# Side-chain swaps in a minibinder against an Ig-like domain-containing protein

The target is an Ig-like domain-containing protein, possibly a single domain of it. Its binding site combines an exposed strand edge with a largely hydrophobic sheet face and neighbouring loops.

Target sequence: MEIHKILFKLFQRNGISIEREVEEYEQEFQVQQPQKLTKAIRQSDNLVTIPIPTGITFKYVLILAKYLTDDTAIGVKKDDPAPLVCRINGSNQDHPTSLGFVSWAGGINTLRVATTYDTNQILIEVYLG

Starting 63-residue binder: MLELRVYIEVNGRNPSIPLELLEAFAERAARAVRRYDSDSRVEVRLIRNVGGKRHELARRVAN

The two are predicted to dock like this:
Amino acid sequence: MEIHKILFKLFQRNGISIEREVEEYEQEFQVQQPQKLTKAIRQSDNLVTIPIPTGITFKYVLILAKYLTDDTAIGVKKDDPAPLVCRINGSNQDHPTSLGFVSWAGGINTLRVATTYDTNQILIEVYLG
Amino acid sequence: MLELRVYIEVNGRNPSIPLELLEAFAERAARAVRRYDSDSRVEVRLIRNVGGKRHELARRVAN
């Protein structure tokens, strides 16, 4: 069993003076059976269900979406961050994954993902804690 | 200038979080923050905590 603490601190600094902390988010998680997986998807796959073991409730998701190939038509290179949204626990609300971290009150039991990119596939890498 | 500092602290022996994921996370977070301030910086740190002793295992910075 692992304990993970995740802390985001946002600072603002002017060019001549002291940095100032503007915002802070801190959360501690008890992580029992972390999961790691990868999957390639594209827009035409629609909403794709990430296979999550039954009987385990995860506390958060750390997720990366990246382009698998260069696409000069839109100016992206392989491994550049790619667009991804997720839906959690049967919600029909798309959650943008701009920072790549999602936590959910009551835990995460189901995870579905989608992308707006269809020319080629994107690769998603998922850590469930 | 906006600076986002992210600390991921794990207790115990070996963190289960892949280091490559930290690098990608820093880059993605930097892109998100730059939408608000084009002169921004993101720092992500992985810290191991054993009995109250903290050791930085990795640090990734993106602009």

The binder's first strand pairs with target residues I3 to R13 through backbone hydrogen bonds, while its helix lies across target F8, L62, L64 and Y127. All structures and binding effects described here come from computer models rather than measurements. Each trial alters the working design, meaning the best one so far.

## Trial 1: R5L, P15T and R28H

Predicted affinity is much lower with these swaps, and they are dropped. Binder strand residue R5 originally forms a salt bridge with target E19, helix residue R28 hydrogen-bonds to target A82 and T97, and loop residue P15 has no stable contact. Losing the arginines' polar interactions may matter, but the variant cannot be placed reliably on the target.

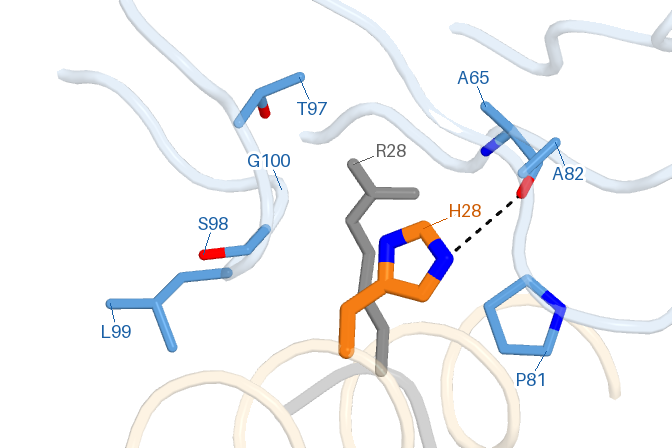
Binder swap R28H near target A82, T97 and S98, with the old side chain gray, the new one orange and target residues blue. Dashes in these pictures mark polar contacts in a single prediction; the text counts only contacts that most of the models share.

## Trial 2: V6A, E9S and R54A

This set is predicted to destabilize the complex severely and is discarded. In the working design, binder V6 rests against target F8, binder E9 against target K5, and binder R54 near that lysine's like charge. Shortening the first two plausibly removes useful packing, although no dependable structure emerges to show it.

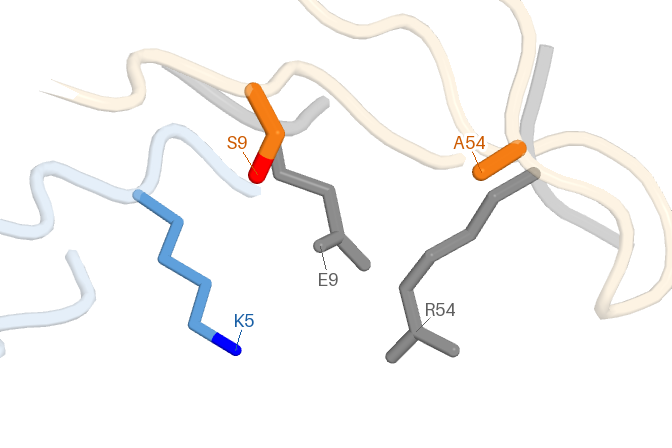
Binder swaps E9S and R54A beside target K5.

## Trial 3: L21N

L21N alone makes the design far less likely to bind, by the model, so leucine stays. This binder helix residue sits against target L62 and L64. The variant's position is uncertain, but a polar amide probably suits that hydrophobic patch poorly.

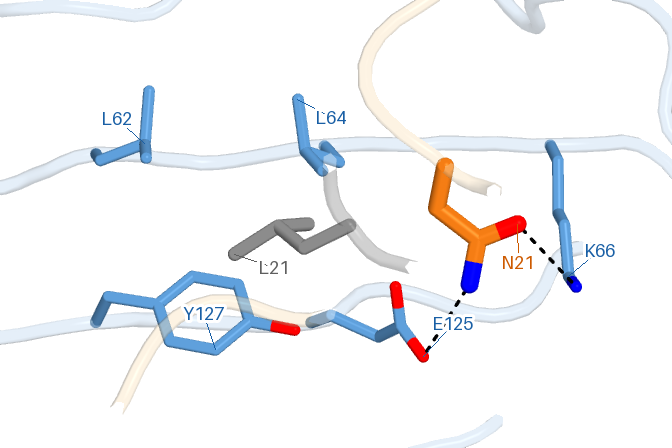
Binder swap L21N near target L62, L64 and Y127.

## Trial 4: A24I, E27W and R28H

Predicted binding is weaker with these helix swaps, and none is kept. Binder I24 retains the contact with target L64, and binder W27 lies against target P81, which the glutamate only grazes. Binder H28, however, gives up the hydrogen bonds to target A82 and T97 and merely brushes L99. Binder S16 also loses its bond to target Y127. The added bulk apparently fails to offset these losses.

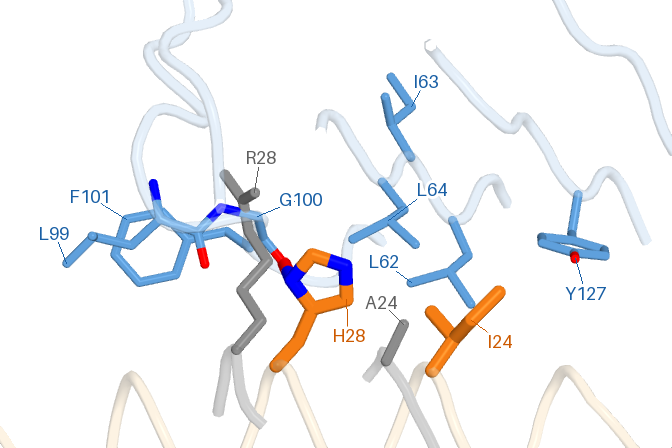
Binder swaps R28H and A24I near target L64, L99 and Y127.

## Trial 5: E3V and N14R

The pair is predicted to be strongly deleterious, leaving the starting design in place. Binder E3 pairs its backbone with target F11 near the like-charged E19, while binder N14 sits in a loop without lasting contact. Valine should relieve the repulsion, so these contacts do not explain the result, and the variant has no well-defined placement.

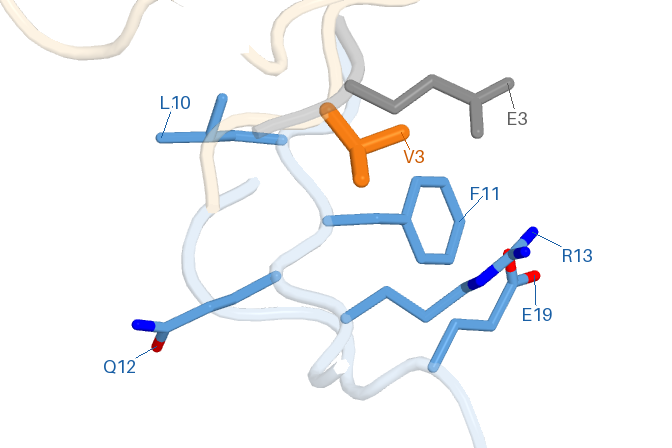
Binder swap E3V, overlaid on the working design's pose, near target F11, R13 and E19.

## Trial 6: M1G and R28F

Predicted affinity is higher, and this variant becomes the working design. Binder G1 preserves the backbone hydrogen bond to target R13. Binder F28 trades arginine's hydrogen bonds for packing against target L64, P81 and L99, a nonpolar surface that plausibly suits an aromatic ring. Elsewhere, a salt bridge forms between binder D39 and target R13, while that between binder R5 and target E19 disappears. The two swaps' contributions cannot be separated.

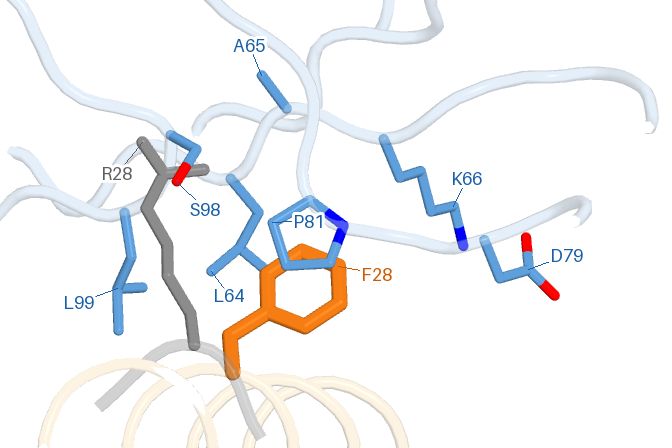
Binder swap R28F among target L64, P81 and L99.

## Trial 7: G1L and D39E

Together these swaps make predicted binding much weaker and are set aside. Both binder positions engage target R13, G1 through its backbone and loop residue D39 through a salt bridge. Larger side chains may disturb that arrangement, though the model offers no trustworthy geometry.

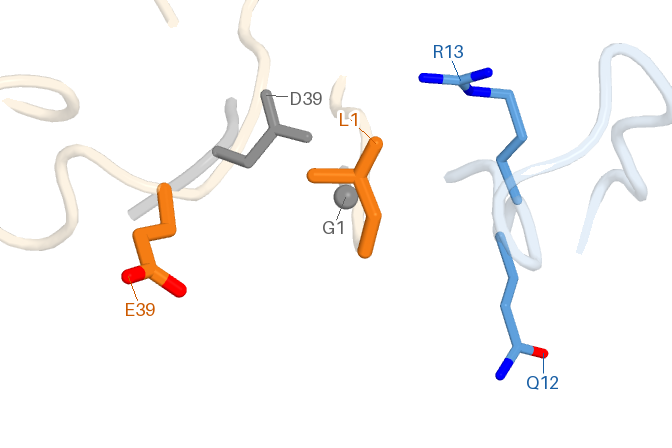
Binder swaps G1L and D39E beside target Q12 and R13.

## Trial 8: E3R and V6F

The model rates this variant far less likely to bind, and it is not retained. Binder E3 lies against target R13 and I18, and binder V6 against target F8. The new contacts are unresolved, but arginine could repel target R13 and phenylalanine could crowd target F8.

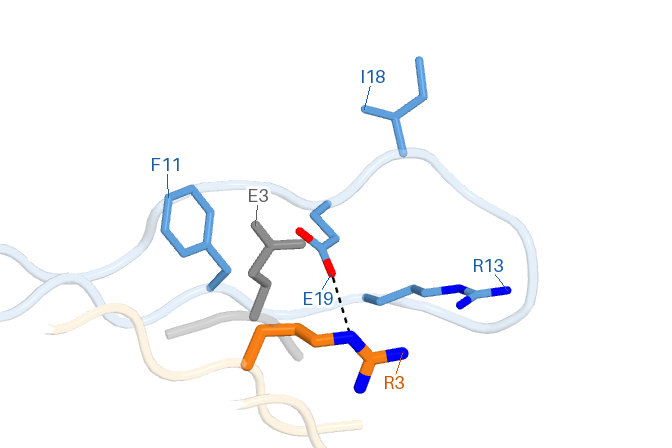
Binder swap E3R near target R13, I18 and E19.

## Trial 9: N11H

N11H is predicted to be neutral, so asparagine remains. In this binder loop, histidine keeps the backbone pairing and packing with target I3 but loses an additional hydrogen bond to its backbone. That bond therefore seems dispensable.

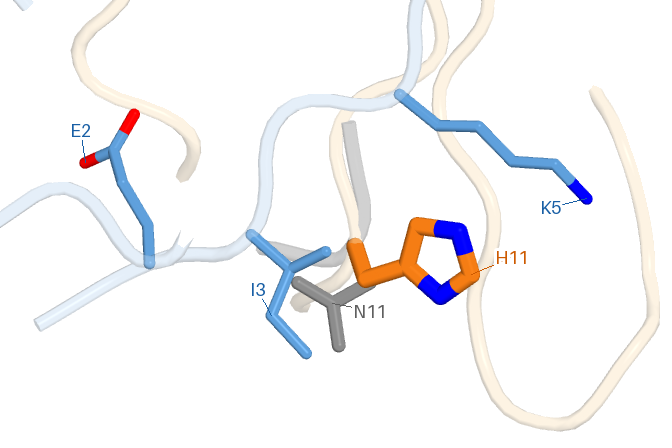
Binder swap N11H near target E2, I3 and K5.

## Trial 10: G1M, N11D and S16G

Predicted affinity is far lower, and the working design stands. Before the swaps, binder G1, N11 and S16 hydrogen-bond to target R13, I3 and E2, respectively; afterwards, no reliable interface is found. Aspartate may repel target E2, and glycine may loosen the binder helix. Methionine simply restores the starting residue.

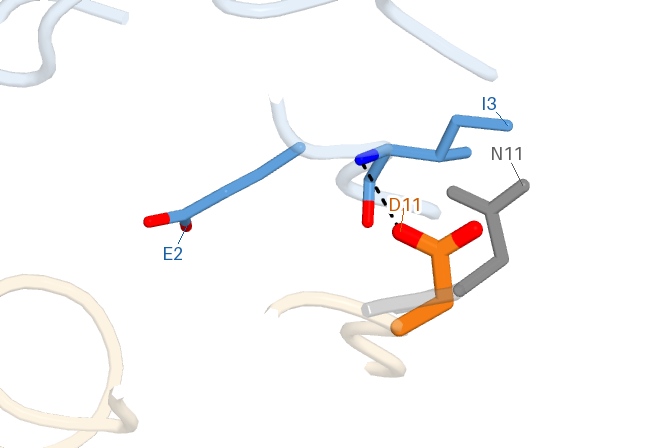
Binder swap N11D beside target E2 and I3.

## Trial 11: L2E, E3L and P15H

These swaps are predicted to destabilize the complex greatly and are rejected. Binder L2 touches target L10, binder E3 meets target R13 and I18, and binder P15 skims target E2. The variant's binding mode is unclear, but reversing the strand's nonpolar and acidic residues may mismatch both with their partners.

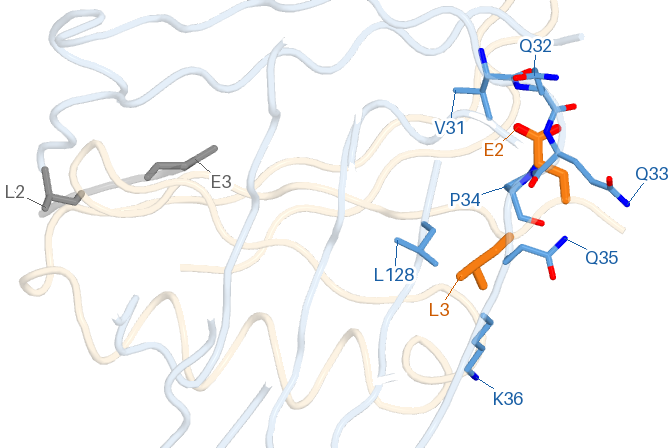
Binder swaps E3L and L2E, overlaid on the working design's pose, with target V31 to K36 and L128.

## Trial 12: E3R

On its own, E3R is predicted to be deleterious, so glutamate stays. Binder R3 keeps the backbone bond to target F11 and contacts E19, but brings positive charge close to target R13. Binder D39 loses its salt bridge to that residue, although binder R5 regains one with target E19. Repulsion is a likely cause, and the steeper decline in trial 8 suggests that V6F adds harm there.

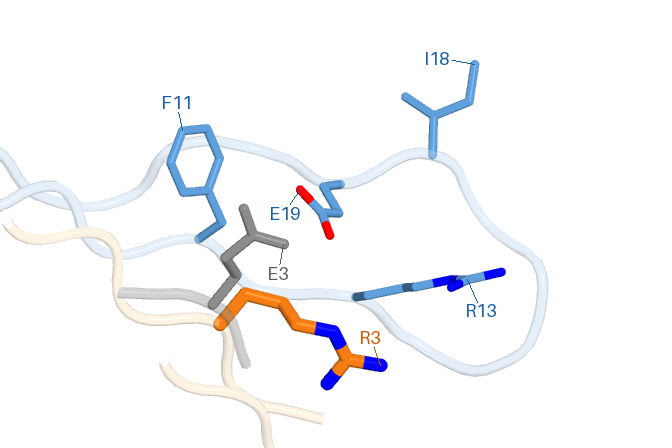
Binder swap E3R among target F11, R13, I18 and E19.

## Trial 13: R54K

Predicted binding is essentially unchanged, and the swap is not adopted. Either side chain on the binder's third strand puts a positive charge near target K5, so the electrostatics probably differ little.

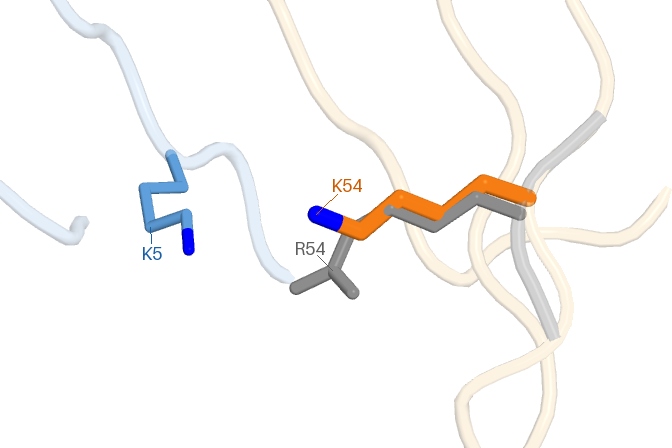
Binder swap R54K beside target K5.

## Trial 14: P18M

P18M is predicted to stabilize the complex substantially and enters the working design. Proline rests on target Y127, whereas methionine reaches target H4. Binder I17 gains packing with target P34 and Q35, and binder N11 with target E2, while losses include a salt bridge from binder E9 to target K5. A flexible, helix-friendly side chain may let this end of the helix settle more favorably.

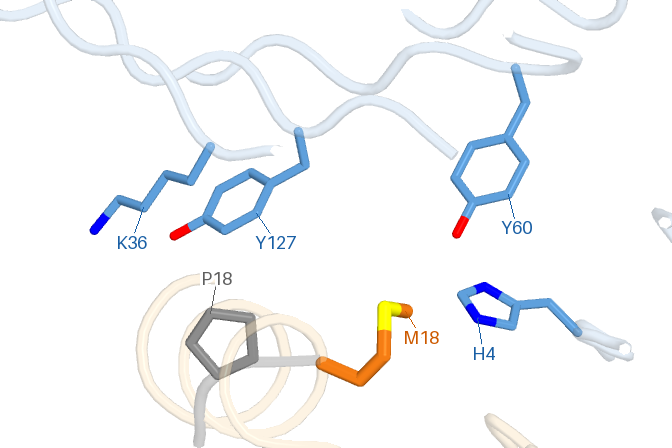
Binder swap P18M near target H4, K36, Y60 and Y127.

## Trial 15: L21M, A32V and V33L

Predicted binding is stronger, and all three helix swaps carry forward. Binder M21 keeps leucine's contacts with target L62 and Y127. Binder V32 sits against target P81 and L99, which alanine scarcely reaches, while position 33 makes no consistent target contact with either side chain. Binder E20 and A24 also gain contacts with target Y127. Fuller hydrophobic packing may explain the gain, but no swap is tested alone.

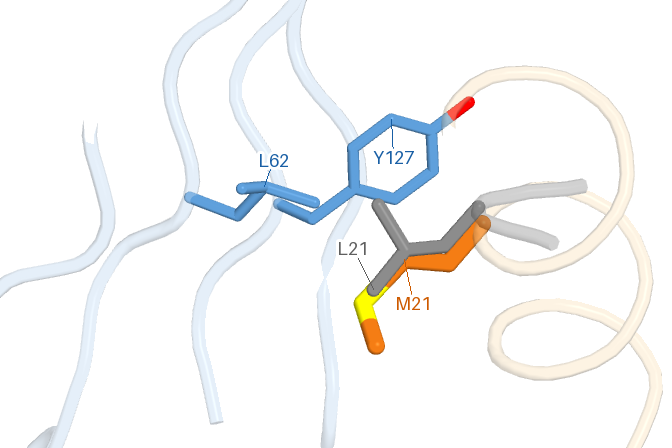
Binder swap L21M beside target L62 and Y127.

## Trial 16: R13D, A24S and V44G

This combination leaves predicted affinity about the same and is not kept. Binder S24 maintains alanine's contact with target Y127 and adds a hydrogen bond to target E125. Binder positions 13 and 44 have no persistent target contact before or after. Any benefit from the new bond may be small or offset by the other swaps.

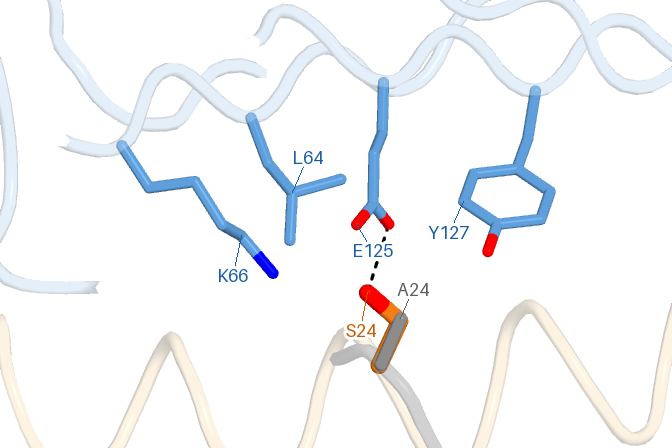
Binder swap A24S near target E125 and Y127.

## The resulting design: M1G, P18M, L21M, R28F, A32V and V33L

The best design is the one from trial 15, with much higher predicted affinity than the start and a confidently modelled interface.

Final sequence: GLELRVYIEVNGRNPSIMLEMLEAFAEFAARVLRRYDSDSRVEVRLIRNVGGKRHELARRVAN

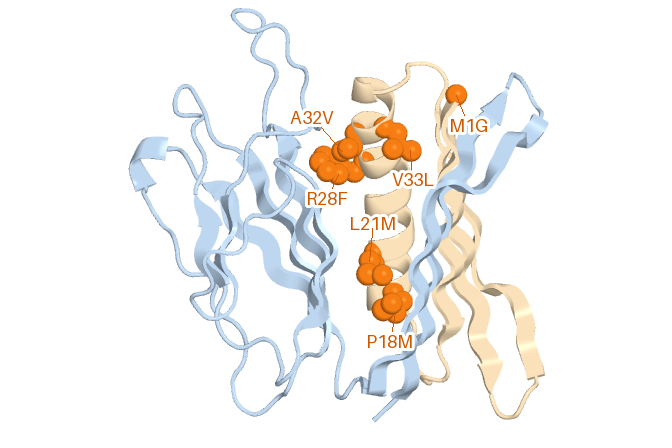
The final complex, with the target pale blue, the binder pale orange and side chains that differ from the start as orange spheres.

The predictions favor a binder that pairs with the target's strand edge through the backbones of positions 1, 3, 5, 7, 9 and 11. Around that pairing, they favor acidic binder residues E3 and D39 beside target R13, aliphatic L4 and V6 against target F8, and asparagine or histidine at binder position 11.

On the binder helix, the preferred side chains are hydrophobic: M18 against target H4, M21 against target L62 and Y127, F25 over target F8 and L62, and F28 and V32 against target P81 and L99. The clearest things to avoid are a polar residue such as asparagine at binder position 21 and a positive charge at position 3; proline at 18 is also modelled as far poorer than methionine. Resizing binder V6 or placing histidine at 28 looks unfavorable too, though that evidence comes only from combined swaps.